# Designing a nanobody against a mixed greasy and charged surface

The target was a putative glutathione-dependent formaldehyde-activating enzyme from Pseudomonadota, and the chain shown may be only one domain of it. The site poses a familiar chemical problem. Exposed strands and loops present valine, leucine, isoleucine and phenylalanine side chains, which reward greasy contact, but lysines, a glutamate and an arginine sit among them. Strand and loop backbone adds polar groups that want hydrogen-bonding partners. A binder has to cover the greasy parts without leaving the charged and polar ones unsatisfied.

The binder was a nanobody, a single antibody domain that recognizes its target mainly through three loops, CDR1, CDR2 and CDR3. Residues in both chains are numbered sequentially along the sequences shown, not by an antibody scheme.

Target sequence: MEICFITKRSRRIPNAWHFRFALNLVFTAQWFRFGGSVSCKVIMYLGSCLCGEVKYKLLSEPKKASNCHCTMCQKQHGAAFATYASLPKNDLVYISGLSALAEYNSSGSIVRKFCKVCGSSMEWGGSSQYPDWVSVAIATLDSPYKPNKIIDIQTDTKVCWLNYS

Starting nanobody: QVQLVESGGGLVQAGGSLRLSCAASGYTDDNYVMGWFRQAPGKEREGVAAMRMYYGSTLYADSVKGRFTISRDKGKNTVYLQMDSLKPEDTATYYCAAIDLRYDDPDKMHWGQGTQVTVSS

Here is the predicted structure of the unmutated complex.
Amino acid sequence: MEICFITKRSRRIPNAWHFRFALNLVFTAQWFRFGGSVSCKVIMYLGSCLCGEVKYKLLSEPKKASNCHCTMCQKQHGAAFATYASLPKNDLVYISGLSALAEYNSSGSIVRKFCKVCGSSMEWGGSSQYPDWVSVAIATLDSPYKPNKIIDIQTDTKVCWLNYS
Amino acid sequence: QVQLVESGGGLVQAGGSLRLSCAASGYTDDNYVMGWFRQAPGKEREGVAAMRMYYGSTLYADSVKGRFTISRDKGKNTVYLQMDSLKPEDTATYYCAAIDLRYDDPDKMHWGQGTQVTVSS
Repeated sequence: MEICFITKRSRRIPNAWHFRFALNLVFTAQWFRFGGSVSCKVIMYLGSCLCGEVKYKLLSEPKKASNCHCTMCQKQHGAAFATYASLPKNDLVYISGLSALAEYNSSGSIVRKFCKVCGSSMEWGGSSQYPDWVSVAIATLDSPYKPNKIIDIQTDTKVCWLNYS
Repeated sequence: QVQLVESGGGLVQAGGSLRLSCAASGYTDDNYVMGWFRQAPGKEREGVAAMRMYYGSTLYADSVKGRFTISRDKGKNTVYLQMDSLKPEDTATYYCAAIDLRYDDPDKMHWGQGTQVTVSS
């Protein structure tokens, strides 16, 4: 994965630069890059809904993956759990079909986004604990992605019908 | 076709405040970034502040953090730059700018006409 910065020398900045590479830094570099003279290629992951109306790209690899067993995720996905791939929200860019992307405020600041044409769950976000993060439903990724591990969360409400305790 | 109309520049004493505004037309959704650059005579143009319209998230140049605030009207394509505690070094032409992040091409950036901000000591 290549990450571009405002200057040609930004990749050689010392270790303190890695600590300053916050979730918003990719977004910041893109803004200031358009005002500067640096040209870069961005590694992308592509994704889409079932009907293809909503398409997105990820400007970075998802940082973690989780299976959420809460009852809201079960109901929204019609499944035993929802599997998410999580990344900085500024790295998620919708490339088409934004008018078909509908929202539901399920609890507090949580927003669930889905394709209104086909029903595909697409995005989960708005957590007050992690306001700069967003999750995509991992199965909507079209690009190959294999997380190192998938963490189970909200296991108090796991379904009983998949023969798991 | 995208057009940017900015306003609000002027002359102000050091320590004072100004508010710039920029209205975008020609966008059909909020899948873009709006913000400001500035350029003082003899200097390179520099980014000041920006907002990703889809999420409302903001960023600021270090030189203006804590003094400048970018905001917007809800549901509209207008952003504001509130500039407080102004210093003589903030004197510049301020340009509103916008770009659709779906394009990775600086030639696709749209620019306003510029508005002068002058901060006297």

Structures and outcomes alike were computed, not measured: each verdict rests on how a structure prediction model scored the interface, and no assay was run.

Each mutant was compared with the incumbent, the best design up to that point, and replaced it only if it was predicted to bind better.

## 1. N31E

The first replacement was in CDR1, where Asn31 became glutamate. What Asn31 touched could not be said, because the starting nanobody had no reliably predicted placement on the target.

Predicted affinity increased, and N31E became the incumbent. In its model, Glu31 lay against the target's Val93 and its side chain hydrogen-bonded to the backbone of Tyr94. A plausible reason is that the longer, charged side chain suited this exposed backbone better than asparagine did.

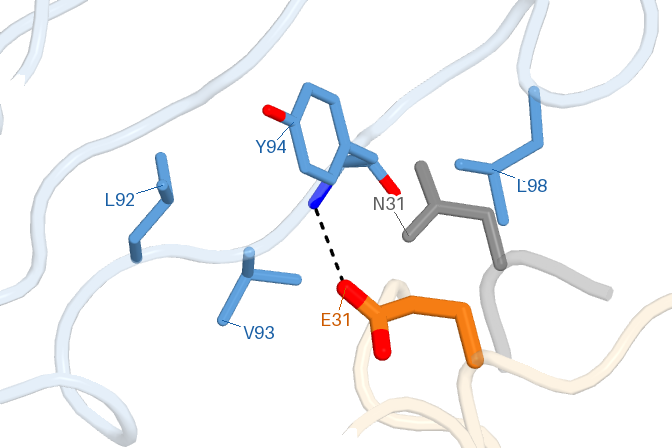
N31E in close-up, with the old side chain gray, the new one orange, and target residues Leu92, Val93, Tyr94 and Leu98 in blue. Each close-up shows one of several predicted models, with close polar atoms joined by dashes; the text goes by what most predictions agree on, which may be fewer bonds.

## 2. S57F + L101T + D104L

This mutant combined one CDR2 replacement with two in CDR3. In the incumbent, Ser57 hydrogen-bonded to the target's Asn90, Leu101 made only marginal contact with Val26, Lys57 and Val93, and Asp104 both touched and hydrogen-bonded to Gln30.

Predicted affinity was essentially unchanged, so the incumbent stayed. The binding pose moved. Phe57 now rested on Asn90, Thr101 on Val93 and Leu104 on Thr28, while the binder's Arg102 gained a hydrogen bond to the backbone of Ile95. Polar contacts lost at 57 and 104 may have been offset by the new ones, but the three effects cannot be separated.

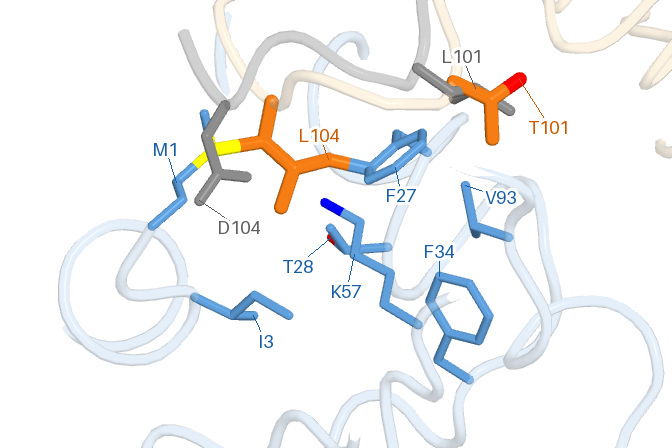
Close-up of D104L and L101T, with target residues Met1, Ile3, Phe27, Thr28, Phe34, Lys57 and Val93.

## 3. R52E

Arg52, in CDR2, reached the backbone of the target's Lys89 and Leu92 with side-chain hydrogen bonds, and made another to Asn90. The replacement put glutamate there, reversing the charge.

Predicted affinity decreased sharply, and the incumbent was kept. The mutant had no dependable pose, so no new contacts can be described. The likeliest reason is the loss of arginine's own hydrogen bonds, which the shorter, negatively charged glutamate would not be expected to reproduce.

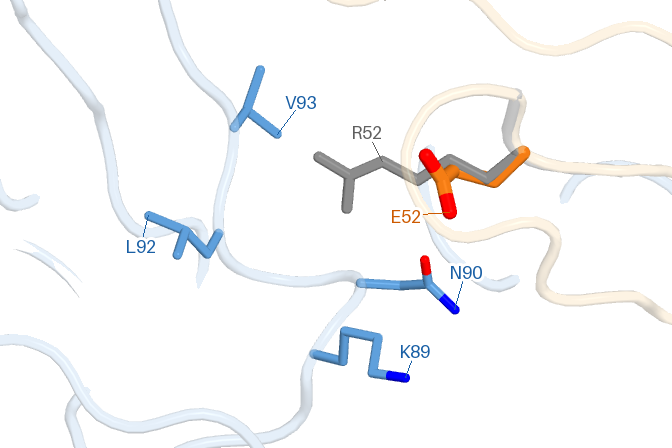
Close-up of R52E laid onto the earlier design's pose, with target residues Lys89, Asn90, Leu92 and Val93.

## 4. E31V

This replacement returned to position 31 in CDR1, exchanging glutamate for valine. Glu31 had been lying against Val93 and hydrogen-bonding to the backbone of Tyr94.

The result was a large decrease in predicted affinity, and Glu31 was retained. Once again the model gave no trustworthy placement. Valine could in principle have met Val93, but its side chain cannot hydrogen-bond, which probably mattered beside the exposed backbone of Tyr94.

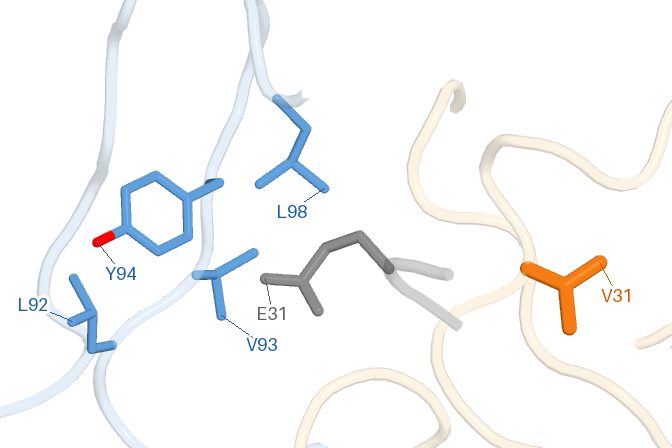
Close-up of E31V laid onto the earlier design's pose, with target residues Leu92, Val93, Tyr94 and Leu98.

## 5. Y55R

Tyr55, in CDR2, sat against the target's Lys89 and Glu123 and hydrogen-bonded to Glu123. Arginine took its place.

Predicted affinity held level, and the incumbent stood. In a shifted pose, Arg55 still touched Lys89 and formed a salt bridge with Glu123, but it also came close to Lys113, which carries the same positive charge. Elsewhere, the binder's Arg102 lost its contact with Tyr94. The attraction to Glu123 may have been cancelled by the crowding of positive charge.

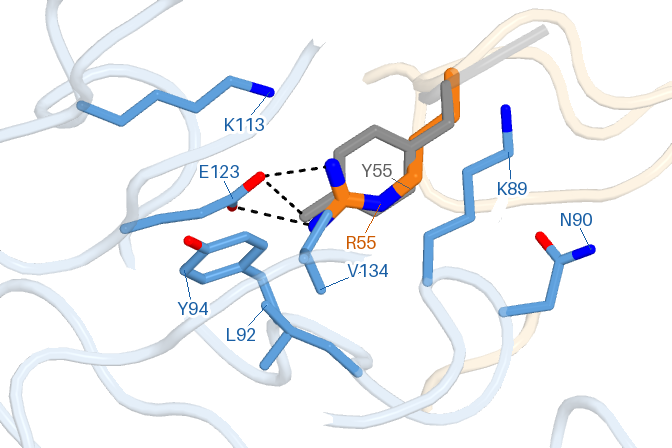
Close-up of Y55R, with target residues Lys89, Asn90, Leu92, Tyr94, Lys113, Glu123 and Val134.

## 6. Y103M

Tyr103, in CDR3, had no lasting contact with the target. Methionine replaced it, removing both the aromatic ring and the hydroxyl.

There was no meaningful change in predicted affinity, and the incumbent remained. The pose shifted, yet Met103 made no steady contact either. That fits a side chain with little direct part in the interface.

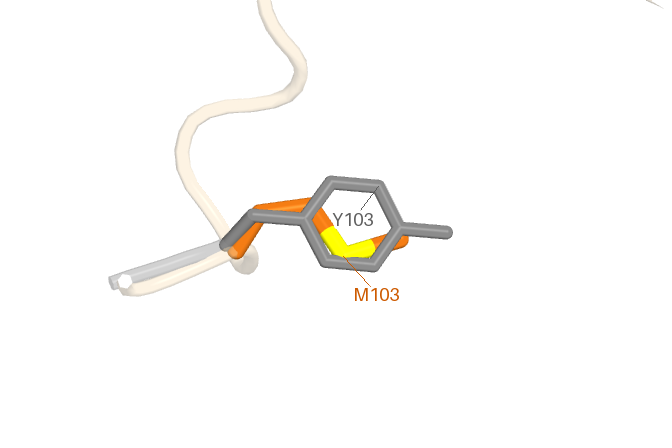
Close-up of Y103M, where no target residue is close enough to be drawn.

## 7. Y55F

Position 55 came up again, this time with phenylalanine in place of tyrosine, a change that removes only the hydroxyl. Tyr55 still touched Lys89 and Glu123 and hydrogen-bonded to Glu123.

Predicted affinity increased, and Y55F was carried forward as the new incumbent. Phe55 kept contact with Lys89 and Glu123 and added Val134. As the pose moved, neighboring Tyr54 touched Lys113 and took up a hydrogen bond to Glu123, while Arg52 lost its bond to the backbone of Lys89. A fully greasy ring probably suited the contact with Val134 better.

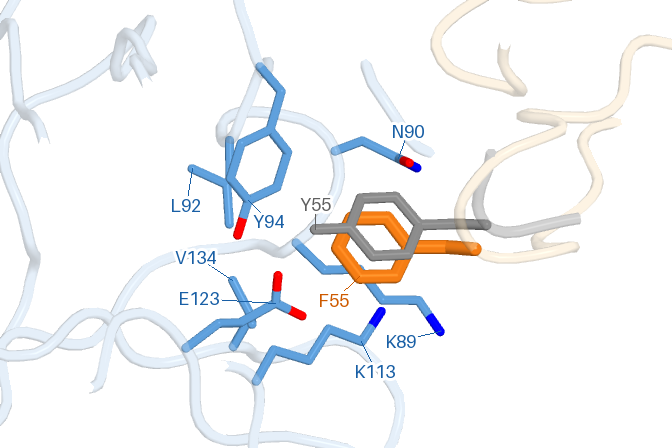
Close-up of Y55F, with target residues Lys89, Asn90, Leu92, Tyr94, Lys113, Glu123 and Val134.

## 8. F55K

Next, lysine replaced the new Phe55, which had been resting on Lys89, Glu123 and Val134.

Predicted affinity decreased heavily, and Phe55 was kept. No believable pose remained to show where Lys55 went. Lysine gives up the aromatic ring and brings another positive charge near Lys89, a likely penalty. Charge cannot be the whole story, though, since arginine had matched tyrosine at this position.

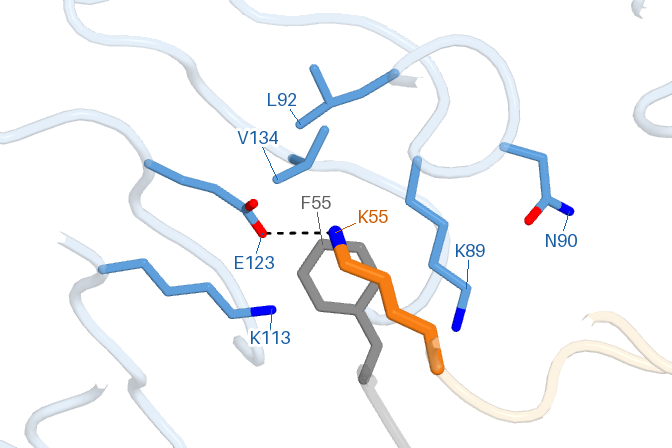
Close-up of F55K, with target residues Lys89, Asn90, Leu92, Lys113, Glu123 and Val134.

## 9. D30A + A50M + L59A

Three replacements arrived together, one in CDR1 and two in CDR2. Asp30 and Ala50 had no steady target contact, while Leu59 rested on the target's Phe21.

Predicted affinity increased greatly, and the triple mutant became the incumbent. Ala30 now touched Ile95, Met50 reached Phe19, and the smaller Ala59 stayed on Phe21. In the shifted pose, the binder's Asp29 touched Gly97 and formed backbone-to-backbone hydrogen bonds with Gly97 and Leu98. There were costs: Glu31 lost its contacts with Val93 and the backbone of Tyr94, and Arg52 lost its bond to Asn90. More greasy contact and the new backbone pairing probably helped, but this mutant alone cannot divide the credit.

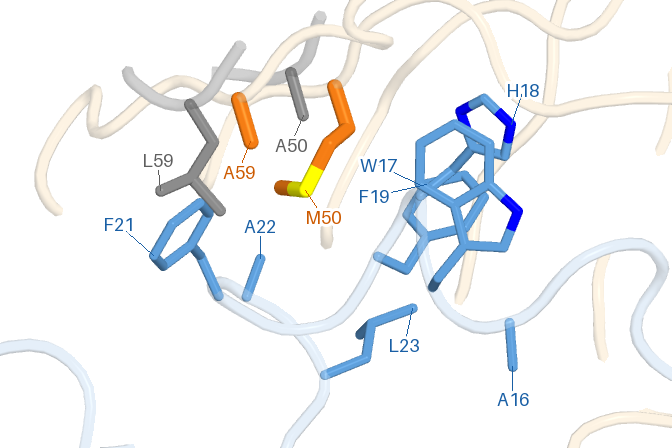
Close-up of L59A and A50M, with target residues Ala16, Trp17, His18, Phe19, Phe21, Ala22 and Leu23.

## 10. Y54M

Tyr54, in CDR2, was well embedded: it touched Tyr94, Leu98, Leu101 and Glu123, and hydrogen-bonded to both Lys113 and Glu123. Methionine was substituted.

Predicted affinity fell by a wide margin, leaving the incumbent in place. Met54 kept its contacts with Tyr94 and Leu98 only, in a shifted pose. Methionine is greasy enough for the leucine, but it offers no hydroxyl to satisfy the two charged residues, which likely explains much of the loss.

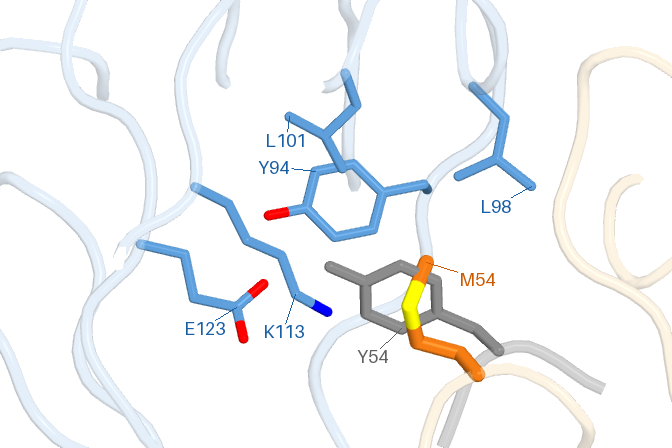
Close-up of Y54M, with target residues Tyr94, Leu98, Leu101, Lys113 and Glu123.

## 11. S57N

Ser57, in CDR2, hydrogen-bonded to the target's Asn90. It was replaced by asparagine, another uncharged polar residue.

Predicted affinity was about the same, so serine stayed. Asn57 preserved the hydrogen bond, although the pose shifted and Phe55 lost its contact with Leu92. Keeping the polar interaction is a reasonable explanation for the even result.

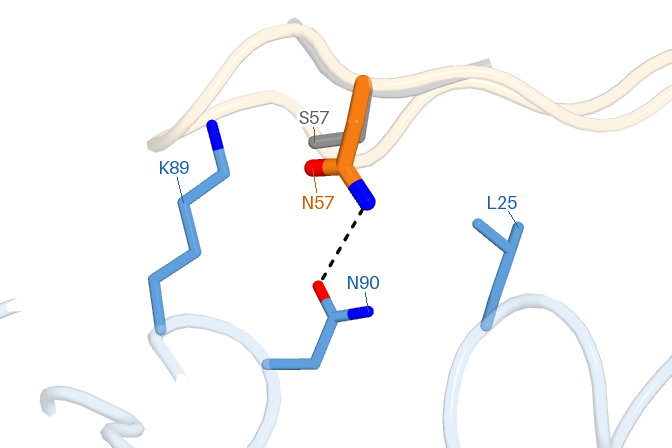
Close-up of S57N, with target residues Leu25, Lys89 and Asn90.

## 12. Y103F

Tyr103 was tried again, now as phenylalanine, which keeps the ring and drops the hydroxyl. The tyrosine still had no steady contact with the target.

Predicted affinity barely moved, and the incumbent was unchanged. Phe103 found no steady contact in its shifted pose. As with methionine, the likely reason is that this side chain does little at the interface.

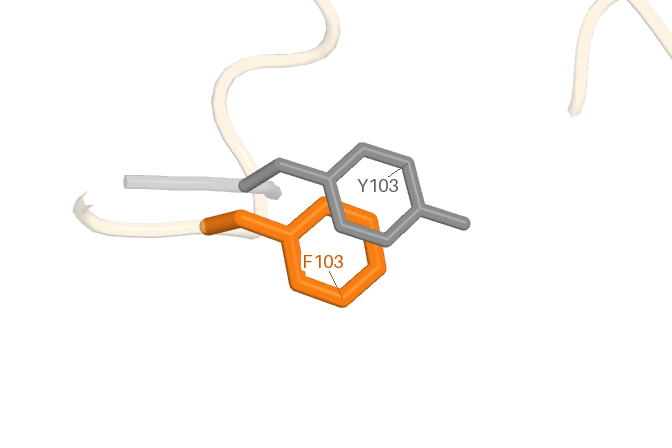
Close-up of Y103F, where no target residue is close enough to be drawn.

## 13. R52A

Arg52 was now cut back to alanine. In the incumbent it touched Asn90, and its side chain hydrogen-bonded to the backbone of Asn90 and Leu92.

A severe decrease in predicted affinity followed, and arginine was retained. The mutant's pose was too uncertain to read. Alanine carries no opposing charge, so the earlier failure of glutamate need not have been repulsion; losing arginine's hydrogen bonds accounts for both.

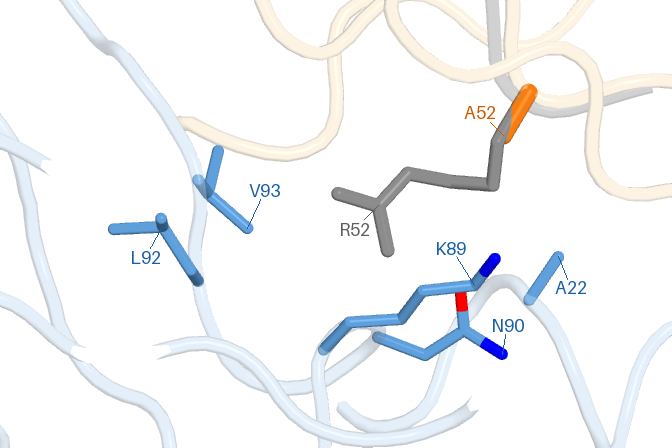
Close-up of R52A laid onto the earlier design's pose, with target residues Ala22, Lys89, Asn90, Leu92 and Val93.

## 14. Y54W

Tryptophan replaced Tyr54, which was still touching Tyr94, Leu98, Leu101 and Glu123 and hydrogen-bonding to Lys113 and Glu123.

Predicted affinity decreased greatly, and the tyrosine survived. Trp54 covered Tyr94, Leu98, Leu101 and Lys113, but neither hydrogen bond remained. The pose shifted, with Asp29 gaining a side-chain bond to the backbone of Gly97, Arg52 gaining one to Asn90, and Phe55 losing Lys89. An aromatic ring without tyrosine's hydroxyl was apparently not enough.

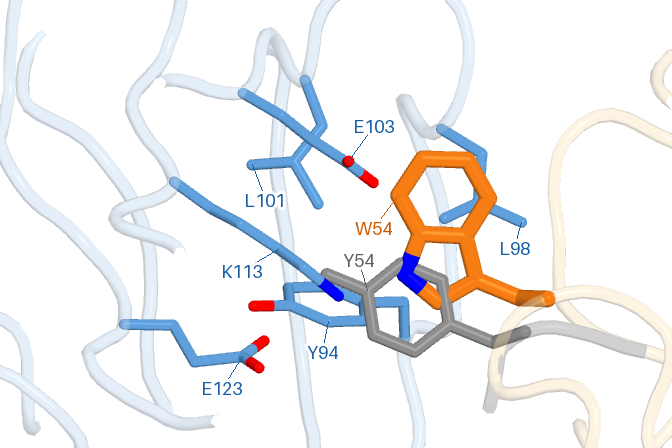
Close-up of Y54W, with target residues Tyr94, Leu98, Leu101, Glu103, Lys113 and Glu123.

## 15. V33I

Val33, in CDR1, made no steady target contact. Isoleucine is equally greasy and slightly larger.

Predicted affinity increased, and V33I became the incumbent. Ile33 had no steady target contact either, though the pose shifted. The contacts do not explain the gain; an indirect effect on the loop is possible but unproven.

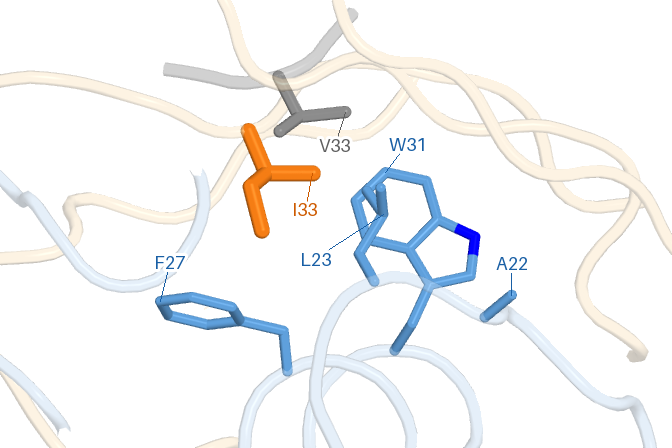
Close-up of V33I, with target residues Ala22, Leu23, Phe27 and Trp31.

## 16. A30D

This replacement restored aspartate at position 30 in CDR1, where alanine had been resting on the target's Ile95.

Predicted affinity decreased strongly, so Ala30 stayed. Asp30 made only slight contact with Leu98, and Asp29 lost its touch on Gly97 and its backbone pairing with Gly97 and Leu98. Gains by Glu31 on Val93 and Arg102 on Tyr94 did not compensate. A charged group is probably a poor match for greasy Ile95. The result also isolates alanine's value at this position, which the earlier triple mutant could not.

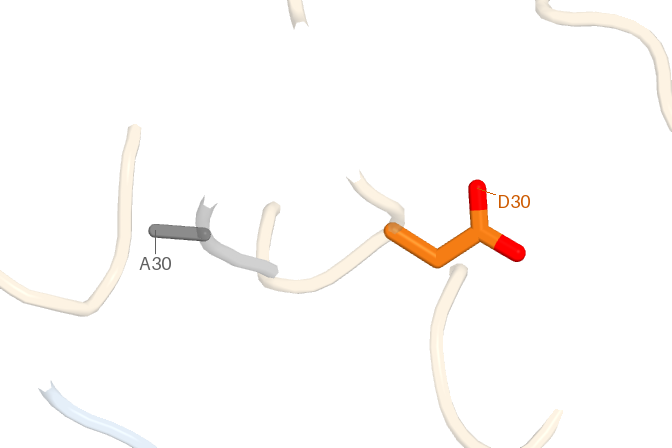
Close-up of A30D, with the old binder laid onto the new pose and no target residue close enough to be drawn.

## 17. Y54S

Serine replaced Tyr54, keeping a hydroxyl but losing the ring. Tyr54 had been touching Tyr94, Leu98, Leu101, Lys113 and Glu123, with hydrogen bonds to the last two.

Predicted affinity dropped dramatically, and the incumbent held. Ser54 made no steady contact. In the shifted pose, Glu31 regained Val93 and Tyr94, including a bond to the latter's backbone, but Phe55 lost Leu92 and Val134, and Ser57 lost Asn90. Serine is probably too small to replace tyrosine's broad contact.

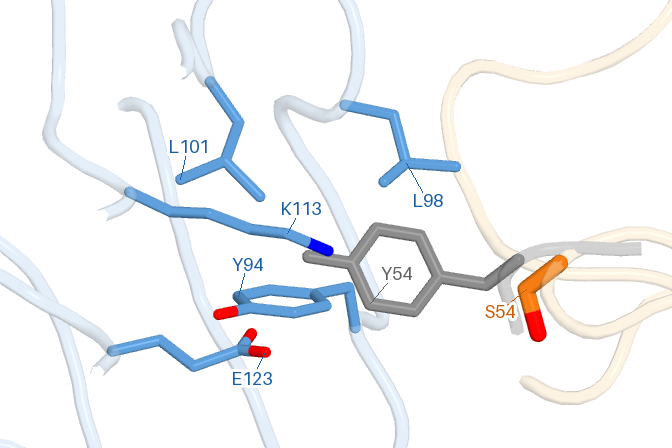
Close-up of Y54S, with target residues Tyr94, Leu98, Leu101, Lys113 and Glu123.

## The final design

The overall best was the V33I mutant, which also carried N31E, Y55F, D30A, A50M and L59A. Its predicted affinity was far above that of the starting nanobody, and its modelled interface was confident.

Final nanobody: QVQLVESGGGLVQAGGSLRLSCAASGYTDAEYIMGWFRQAPGKEREGVAMMRMYFGSTAYADSVKGRFTISRDKGKNTVYLQMDSLKPEDTATYYCAAIDLRYDDPDKMHWGQGTQVTVSS

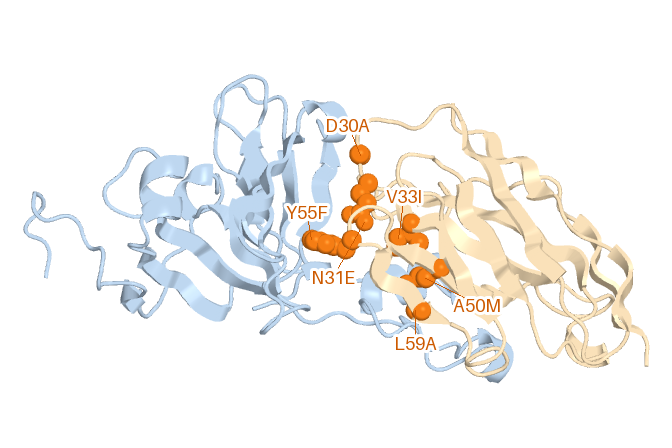
The whole final complex, with the target pale blue, the binder pale orange, and side chains that differ from the start shown as orange spheres.

## What this target wants from a binder

The predictions favor a CDR2 built around Arg52, Tyr54 and Phe55. Arg52 served the backbone of Asn90 and Leu92, and neither glutamate nor alanine could stand in. Position 54 wanted both halves of tyrosine: a ring for Tyr94, Leu98 and Leu101, and a hydroxyl near Lys113 and Glu123. Methionine, tryptophan and serine each lacked something. Position 55 favored phenylalanine against Lys89, Leu92 and Val134; tyrosine and arginine were predicted to be weaker but workable, and lysine was not.

In CDR1, position 30 called for a small, uncharged residue beside Ile95, which also accompanied Asp29's backbone pairing with Gly97 and Leu98. Glutamate was favored at 31 over asparagine and valine, but the reason is less settled, because in the final model it paired with Tyr94 through its backbone. Isoleucine at 33 helped without a visible cause.

Other positions carry softer lessons. A polar residue at 57 kept the bond to Asn90, with serine and asparagine equivalent. Met50 and Ala59 met the greasy Phe21 region, but were tested only together with D30A. In CDR3, position 103 tolerated change, while Asp104 formed a salt bridge with Lys57 in the final model, though its worth was never isolated.

What to avoid, then, is negative charge facing Ile95, lysine at 55, and any trimming of Arg52 or Tyr54. Whether the final nanobody truly binds remains for experiment to show.